The target is the Psf1 subunit of the GINS complex from Ostreococcus tauri.

Target sequence: MPTNASTSLSFGKKAAELVREIVESDPETLPPYNADAMRTIVEQCGDHRAEIVTLAPDASEDATRVGLLAHHQAILRNKRAMLVYLNERVGRVKEMRWSVGMGLPESASANMSHGERTFFTKYAETLNEYMRAVDLDLTLDLEPPQNHKIQVRCLEDHGEIFTRDGTVDLKKNTVHLLWREEAQPLIREGVLEQMDDE

Starting minibinder: MRRRIEEYYLNDLDYALFFIDFYKLAKKEGLTKEQFLKQMESFVDDDEKEALEALLDALDDGDGDDDEIRAAAERLVEVFNR

The two are predicted to dock like this:
């Protein structure tokens, strides 16, 4: 029975073509999942493993060990390429959730593998739970930013200023606790300096 | 926007670099260029083998001309991608 396994194996040529397909595509779209290419690459990995098994008894020969390493590296190259392909597609699937929400168009769904459609659903559910939790936290944190007092040191005698808490006399080298909005103009003018973590 | 991960993992030059590393190992193990090419036959077609041999010749040049090696590697990648 004739076989073309040695010429059909190559060194990750189909895998490189698969990655190029997604890299060169419009990043705002999701091209059809290339199931045929993925199947072929998985079969090539199996063929490399079969060659490793066939050659292993002769591993004491230096030339055979080089061939074994090449088959091993071809498998690793193929696996990495398939992971790059899937990872890029998952990223685009995630971006679809953000751009179209829960209403995935049929054309986009048709381009997804079953696993990718399942991922979209689970991702969307997880994201909805997160956004509800963040809404609760943001409701607690969405009060107008709390103006807070900062510690400042006077760099020069500036005289009295009027603050919401009353009159403050700014004398050189004195330290005051002032509302940030009221202190900021004077910090910009060089009258005050803010004291960090101090 | 460029995809740094794709650049690092599937750069076309990685193809040539794998064969360079294989050849360096083969030389450490005492293989001749001809013995190495025999082992690589299952991984390359006839045009790729010719380009690969040119790369190995550039590597065997004792002066280590980086421009010659780079040109041979780029030729191999060009054949690979046709």
């Amino acid at each position: 029975m004739p076989t073309n396994a040695s010429t059909s194996l190559s060194f990750g040529k189909k895998a490189a073509e698969l990655v190029r397909e997604i890299v060169e595509s419009d990043p705002e779209t999701l091209p059809p999942y290339n199931a045929d290419a993925m199947r072929t690459i998985v079969e090539q990995c199996g063929d490399h493993r079969a060659e490793i098994v066939t050659l292993a008894p002769d591993a004491s020969e230096d030339a055979t060990r080089v061939g074994l390493l090449a088959h091993h590296q071809a498998i690793l190259r193929n696996k990495r390429a398939m992971l790059v392909y899937l990872n890029e597609r998952v990223g685009r699937v995630k971006e679809m959730r953000w751009s179209v929400g829960m209403g995935l168009p049929e054309s986009a769904s048709a381009n997804m593998s079953h696993g990718e459609r399942t991922f979209f659903t689970k991702y969307a559910e997880t994201l909805n739970e997160y956004m509800r939790a963040v809404d609760l936290d943001l409701t607690l944190d969405l009060e107008p930013p709390q103006n807070h007092k900062i510690q400042v040191r006077c760099l020069e005698d500036h005289g009295e200023i009027f603050t919401r808490d009353g009159t403050v006399d700014l004398k050189k080298n004195t330290v005051h606790l002032l509302w940030r909005e009221e202190a900021q103009p004077l910090i910009r003018e060089g009258v005050l300096e803010q004291m960090d973590d101090e | 926007m460029r995809r740094r991960i794709e650049e690092y993992y599937l750069n076309d030059l990685d193809y040539a670099l794998f064969f360079i590393d294989f050849y360096k190992l083969a030389k450490k193990e005492g293989l001749t260029k001809e013995q190495f090419l025999k082992q690589m036959e299952s991984f390359v077609d006839d045009d790729e083998k010719e380009a690969l041999e040119a790369l190995l010749d550039a590597l065997d040049d004792g002066d280590g001309d980086d421009d010659e090696i780079r040109a041979a590697a780029e030729r191999l990648v060009e054949v690979f991608n046709r």

Every structure and outcome below was computed rather than measured.

## Round 1: F22L, A26L, D45W

The F22L/A26L/D45W variant's predicted affinity for the target fell sharply. In the starting binder, Phe22 lay against the target's Phe11, Ala70 and Gln73, Ala26 met its Val66, and Asp45 grazed its Lys13. The variant could not be placed reliably, so the loss could not be traced to one replacement.

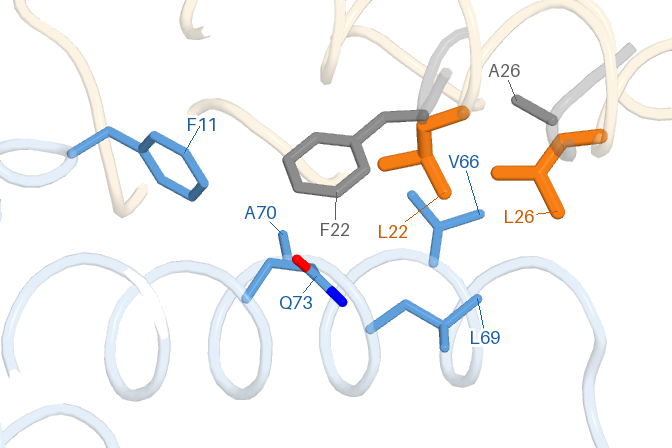
F22L and A26L near target Phe11, Val66 and Ala70, with old side chains gray, new ones orange and target residues blue. Dashes in these pictures mark polar contacts in a single prediction; a bond that most other predictions lack is treated as absent in the text.

## Round 2: Y9Q, E48Y

The Y9Q/E48Y variant showed greatly reduced binding in the model. Binder Tyr9 had rested on target Arg80, and binder Glu48 had formed a salt bridge with target Lys13. No dependable complex emerged. A neutral tyrosine cannot supply that charge pairing, which may have contributed.

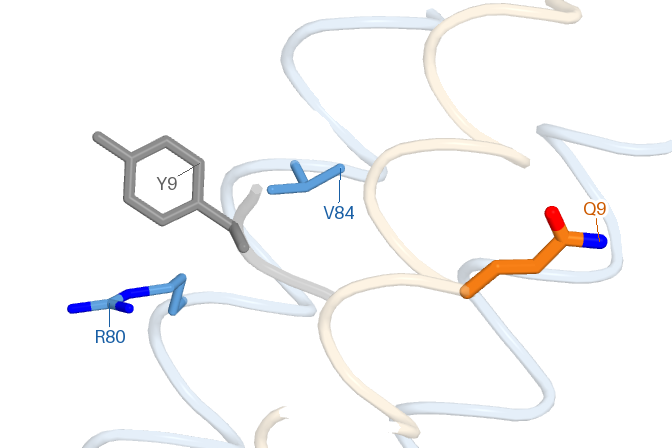
Y9Q near target Arg80 and Val84, with the variant superposed on the earlier design's pose.

## Round 3: F18L, M40L, N81R

For the F18L/M40L/N81R variant, predicted binding deteriorated badly. The binder's Phe18 had packed against target Phe11 and Arg77, its Met40 had brushed Val66 and Ala70, and its Asn81 had hydrogen-bonded to Arg20. The new pose was uncertain, but losing an aromatic ring and putting a positive charge near Arg20 were both plausible costs.

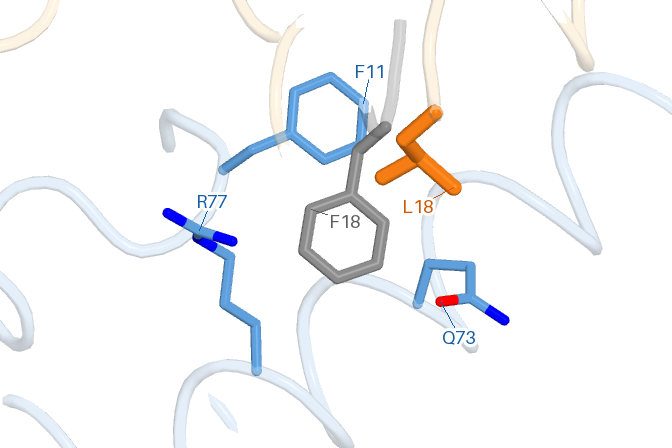
F18L near target Phe11, Gln73 and Arg77.

## Round 4: L10E, E29H, L31I

Together, L10E, E29H and L31I weakened computed binding. Binder Leu10 had covered target Val19 and Ala81, a nonpolar patch ill suited to glutamate, which found no consistent partner. His29 gave up the binder's salt bridge to target Arg65 and only skimmed Asp62. Binder Ile31 kept target Asp62 and Ala63 but, unlike leucine, missed Val66. Lost hydrophobic packing was a likely factor.

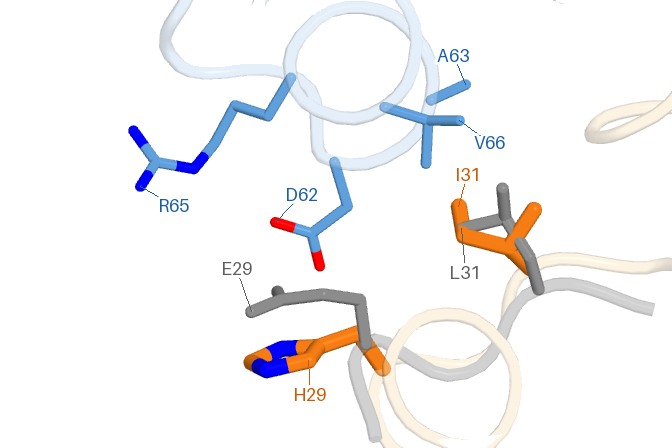
L31I and E29H near target Asp62, Ala63, Arg65 and Val66.

## Round 5: L10A, D14Y

The calculations indicated that L10A with D14Y disfavored complex formation. Binder Ala10 lost leucine's hold on target Val19 and Ala81, while binder Tyr14 only grazed target Arg77, as aspartate had. Alongside round 4, this suggested that position 10 needed a sizeable nonpolar side chain, though neither round changed it alone.

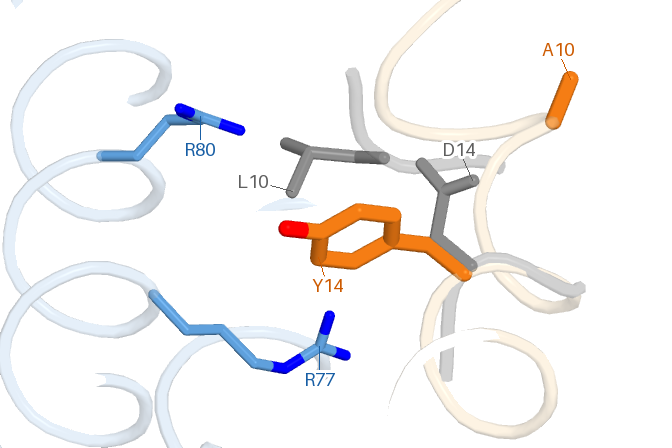
L10A and D14Y near target Arg77 and Arg80, with the old binder superposed on the new pose.

## Round 6: Q39L, F43K, D45P

The Q39L/F43K/D45P variant's modelled affinity dropped steeply. Binder Phe43 had nestled among target Ser10, Phe11, His48, Ala70 and His71, with a main-chain hydrogen bond to Phe11. The binder's Gln39 had touched target Ala63, and its Asp45 was peripheral. With no reliable pose, I could only suspect the charged lysine in a largely aromatic site, or proline constraining the nearby loop.

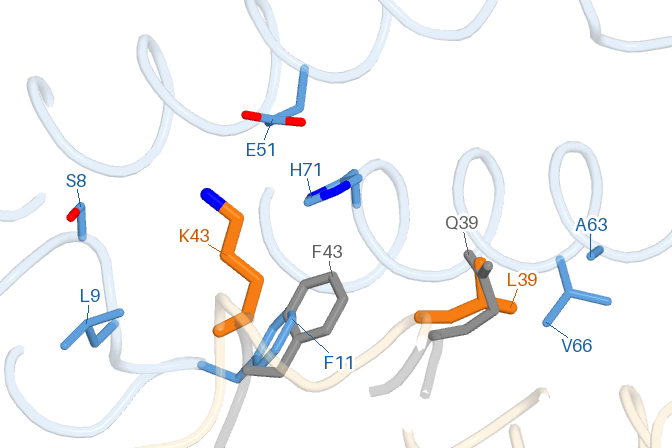
F43K and Q39L near target Phe11, Ala63, Val66 and His71.

## Round 7: Y9G, F22I, E29K

The Y9G/F22I/E29K variant showed improved predicted binding and replaced the start as the running best. Binder Ile22 traded phenylalanine's contacts with target Phe11 and Gln73 for Val66 and Leu69, keeping Ala70, an aliphatic surface that suits isoleucine. Binder Lys29 removed the like-charge pairing with target Asp62, but faced another with Arg65 in place of a salt bridge.

Binder Gly9 gave up the packing on target Arg80, while the first helix gained contacts: Met1 with target Glu88, and Ile5 with Val19 and Val23. Glycine's flexibility may have let that helix settle, but no replacement could be credited individually.

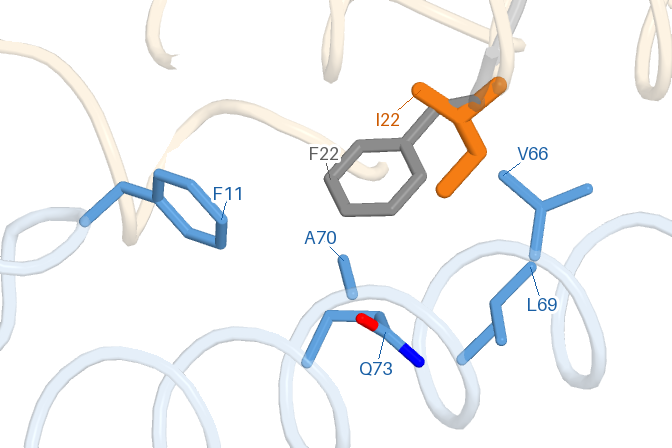
F22I near target Phe11, Val66, Leu69, Ala70 and Gln73.

## Round 8: M1W, M40I

For the M1W/M40I variant, binding was expected to deteriorate severely. Binder Trp1 lay on target Val23 rather than on Glu88 as methionine had, and binder Ile40 barely reached target Ala70. Methionine's long, flexible chain may have fitted better at either site, though these modest shifts hardly explained so large a loss.

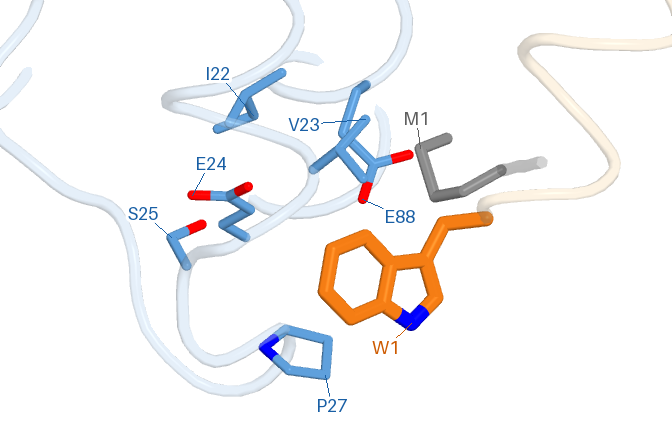
M1W near target Ile22, Val23 and Glu88.

## Round 9: Y8F, Y15I

Y8F and Y15I in the binder greatly weakened predicted binding. Binder Phe8 still covered target Val84, but tyrosine's backbone-mediated hydrogen bond with Arg80 was gone. Binder Ile15 stayed on target Phe11 and added Arg77, yet had no ring to offer either. Elsewhere, binder Met1 left target Glu88. Either tyrosine could have mattered.

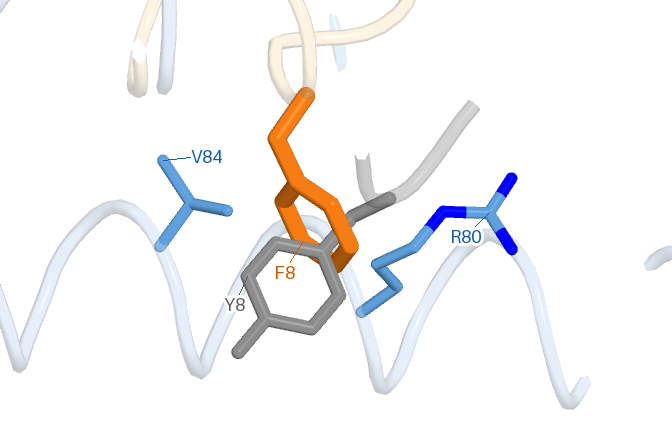
Y8F near target Arg80 and Val84.

## Round 10: F18W, Q39I, E48F

In the calculations, F18W, Q39I and E48F together strongly disfavored the complex. Binder Trp18 kept phenylalanine's packing on target Phe11, Ala70 and Gln73 and added a hydrogen bond to Gln73. Binder Ile39 reached target Val66 as well as Ala63. However, binder Phe48 lost the salt bridge with target Lys13 and made no lasting contact. As in round 2, an aromatic at 48 accompanied a large loss, pointing tentatively to the glutamate.

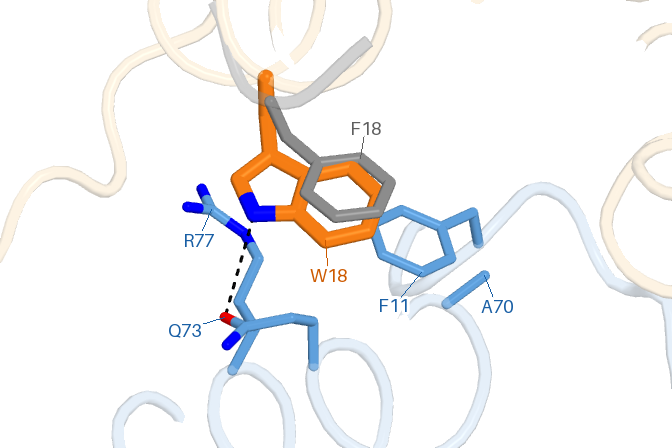
F18W near target Phe11, Ala70, Gln73 and Arg77.

## Round 11: E41Q, F80V

The E41Q/F80V variant's computed affinity decreased. Binder residue 41 was marginal in either form. Binder Phe80 had spanned target Gly12, Lys13 and Ala16, whereas the smaller valine held only Lys13. Binder Phe43 also lost its main-chain hydrogen bond with target Phe11. Reduced coverage at 80 seemed the likelier cause.

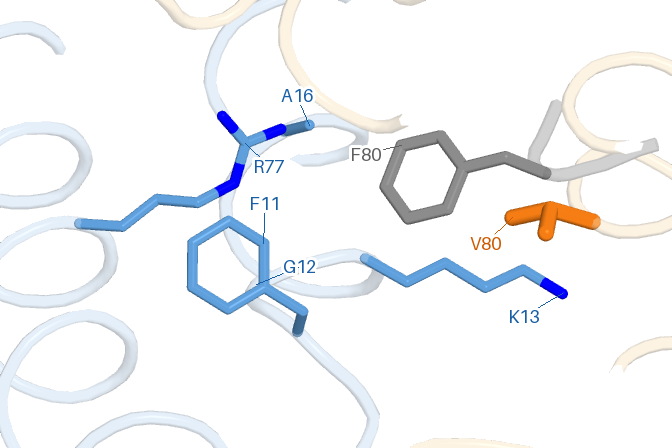
F80V near target Phe11, Gly12, Lys13 and Ala16.

## Round 12: L25I, F80W

The L25I/F80W variant showed stronger modelled binding and became the running best. Binder Ile25 packed against target Leu69, which leucine had by then only grazed. Binder Trp80 kept target Gly12, Lys13 and Ala16, and formed hydrogen bonds involving the backbone with Phe11 and Lys13. Tryptophan offers a broad face plus an NH donor that phenylalanine lacks. Binder Asp12 also regained a salt bridge with target Arg20, lost in round 7. Either replacement may have driven the gain.

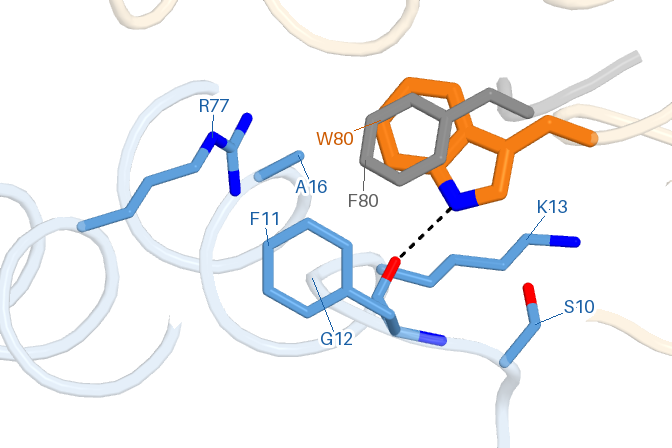
F80W near target Phe11, Gly12, Lys13 and Ala16.

## Round 13: M1S, Y15D

For the M1S/Y15D variant, predicted binding worsened greatly. Binder Ser1 merely brushed target Val23, where methionine had packed on both Val23 and Glu88. Binder Asp15 stayed against target Phe11 and gained a salt bridge with Arg77. That pairing apparently could not offset shortening the methionine and exchanging a ring for a charge beside Phe11.

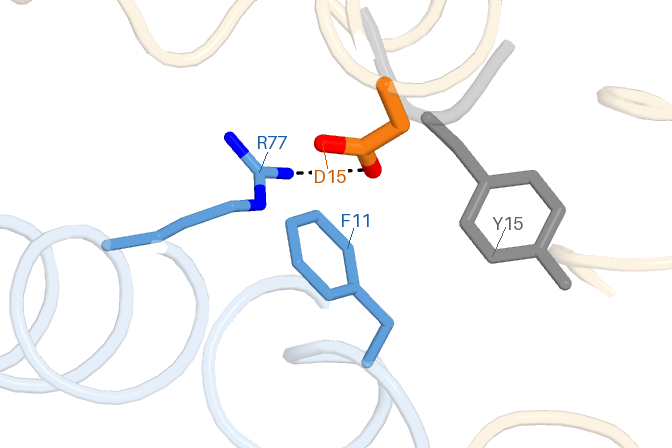
Y15D near target Phe11 and Arg77.

## Round 14: M1S, Y15D, W80F

Combining M1S, Y15D and W80F weakened computed binding relative to the running best. Binder Ser1 had no stable contact, and binder Asp15 touched target Phe11 without bridging to Arg77. Binder Phe80 lost tryptophan's hydrogen bonds and only skimmed target Phe11 and Lys13. Still, the drop was smaller than in round 13, which the contacts did not explain. Any benefit of Trp80 may therefore have depended on the rest of the binder.

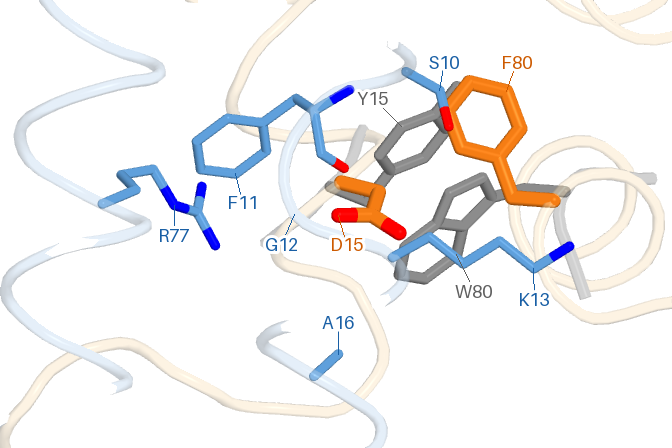
W80F and Y15D near target Phe11, Lys13, Ala16 and Arg77.

## Round 15: Y8K, D12P, L31V

The calculations suggested that Y8K, D12P and L31V disfavored complex formation. Binder Lys8 lost tyrosine's contacts with target Arg80 and Val84, perhaps repelled by the arginine. Binder Pro12 could not keep aspartate's salt bridge with target Arg20. Binder Val31, like isoleucine earlier, fell short of target Val66. Each offered a possible reason.

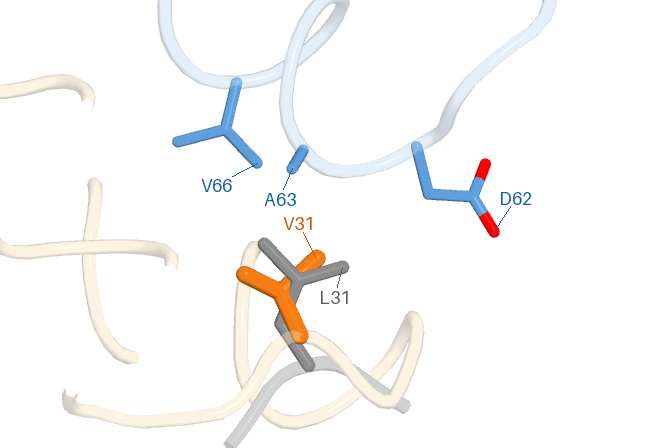
L31V near target Asp62, Ala63 and Val66.

## Round 16: R4S, K29M

The R4S/K29M variant's predicted affinity was roughly maintained, and the running best stood. Binder Ser4 lost arginine's salt bridge with target Glu88. Binder Met29 packed on target Asp62 and Arg65 without lysine's like-charge conflict with the latter. The effects may have cancelled, or both may have been small.

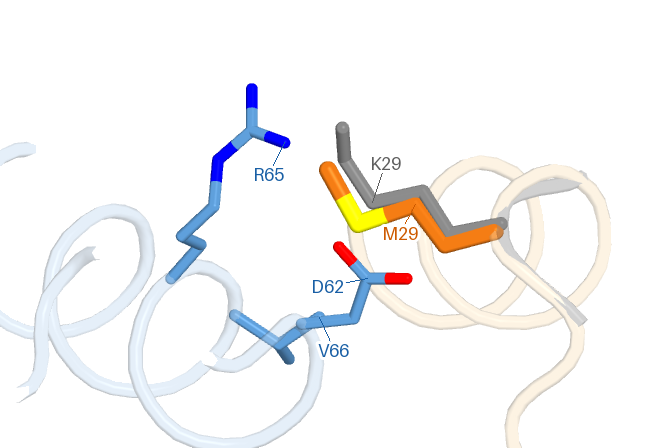
K29M near target Asp62, Arg65 and Val66.

## The overall best

The best design came from round 12 and carried Y9G, F22I, L25I, E29K and F80W. It had a confidently modelled interface and was predicted to bind far better than the start.

Final sequence: MRRRIEEYGLNDLDYALFFIDIYKIAKKKGLTKEQFLKQMESFVDDDEKEALEALLDALDDGDGDDDEIRAAAERLVEVWNR

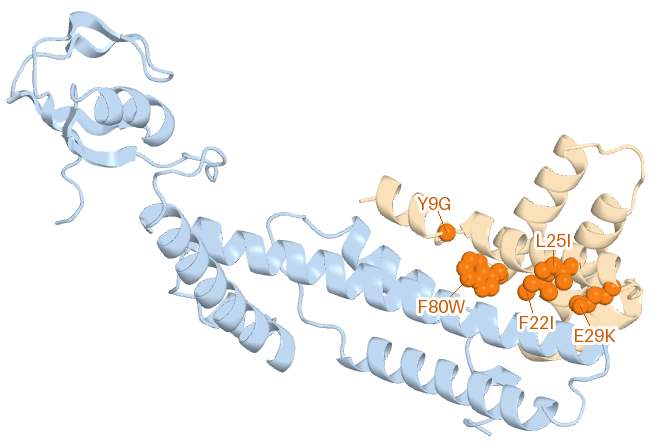
The final complex, with the target pale blue, the binder pale orange and side chains that differ from the start as orange spheres.

## What this target wants

With the caveat that replacements always came in groups, the predictions favored aromatics around target Phe11: binder Tyr15, Phe18 and Phe43, with Trp80 over the adjoining Gly12, Lys13 and Ala16. Along the target's Val66, Leu69 and Ala70, they favored nonpolar side chains, namely binder Ile22, Ile25, Ala26, Leu31, Phe36 and Met40. The binder's Met1, Ile5, Tyr8 and Leu10 covered another patch, around target Val19, Val23, Ala81 and Val84.

At the polar edges, the models favored keeping binder Asp12 opposite target Arg20, and binder Glu48 near target Ser10 and Lys13. Binder positions 4 and 29 looked more tolerant.

The predictions argued against aromatics at binder position 48, charges at 10, 15 or 43, smaller side chains at 1, 10 or 80, and beta-branched ones at 31. Extra hydrogen bonds or salt bridges did not rescue variants that gave up other contacts.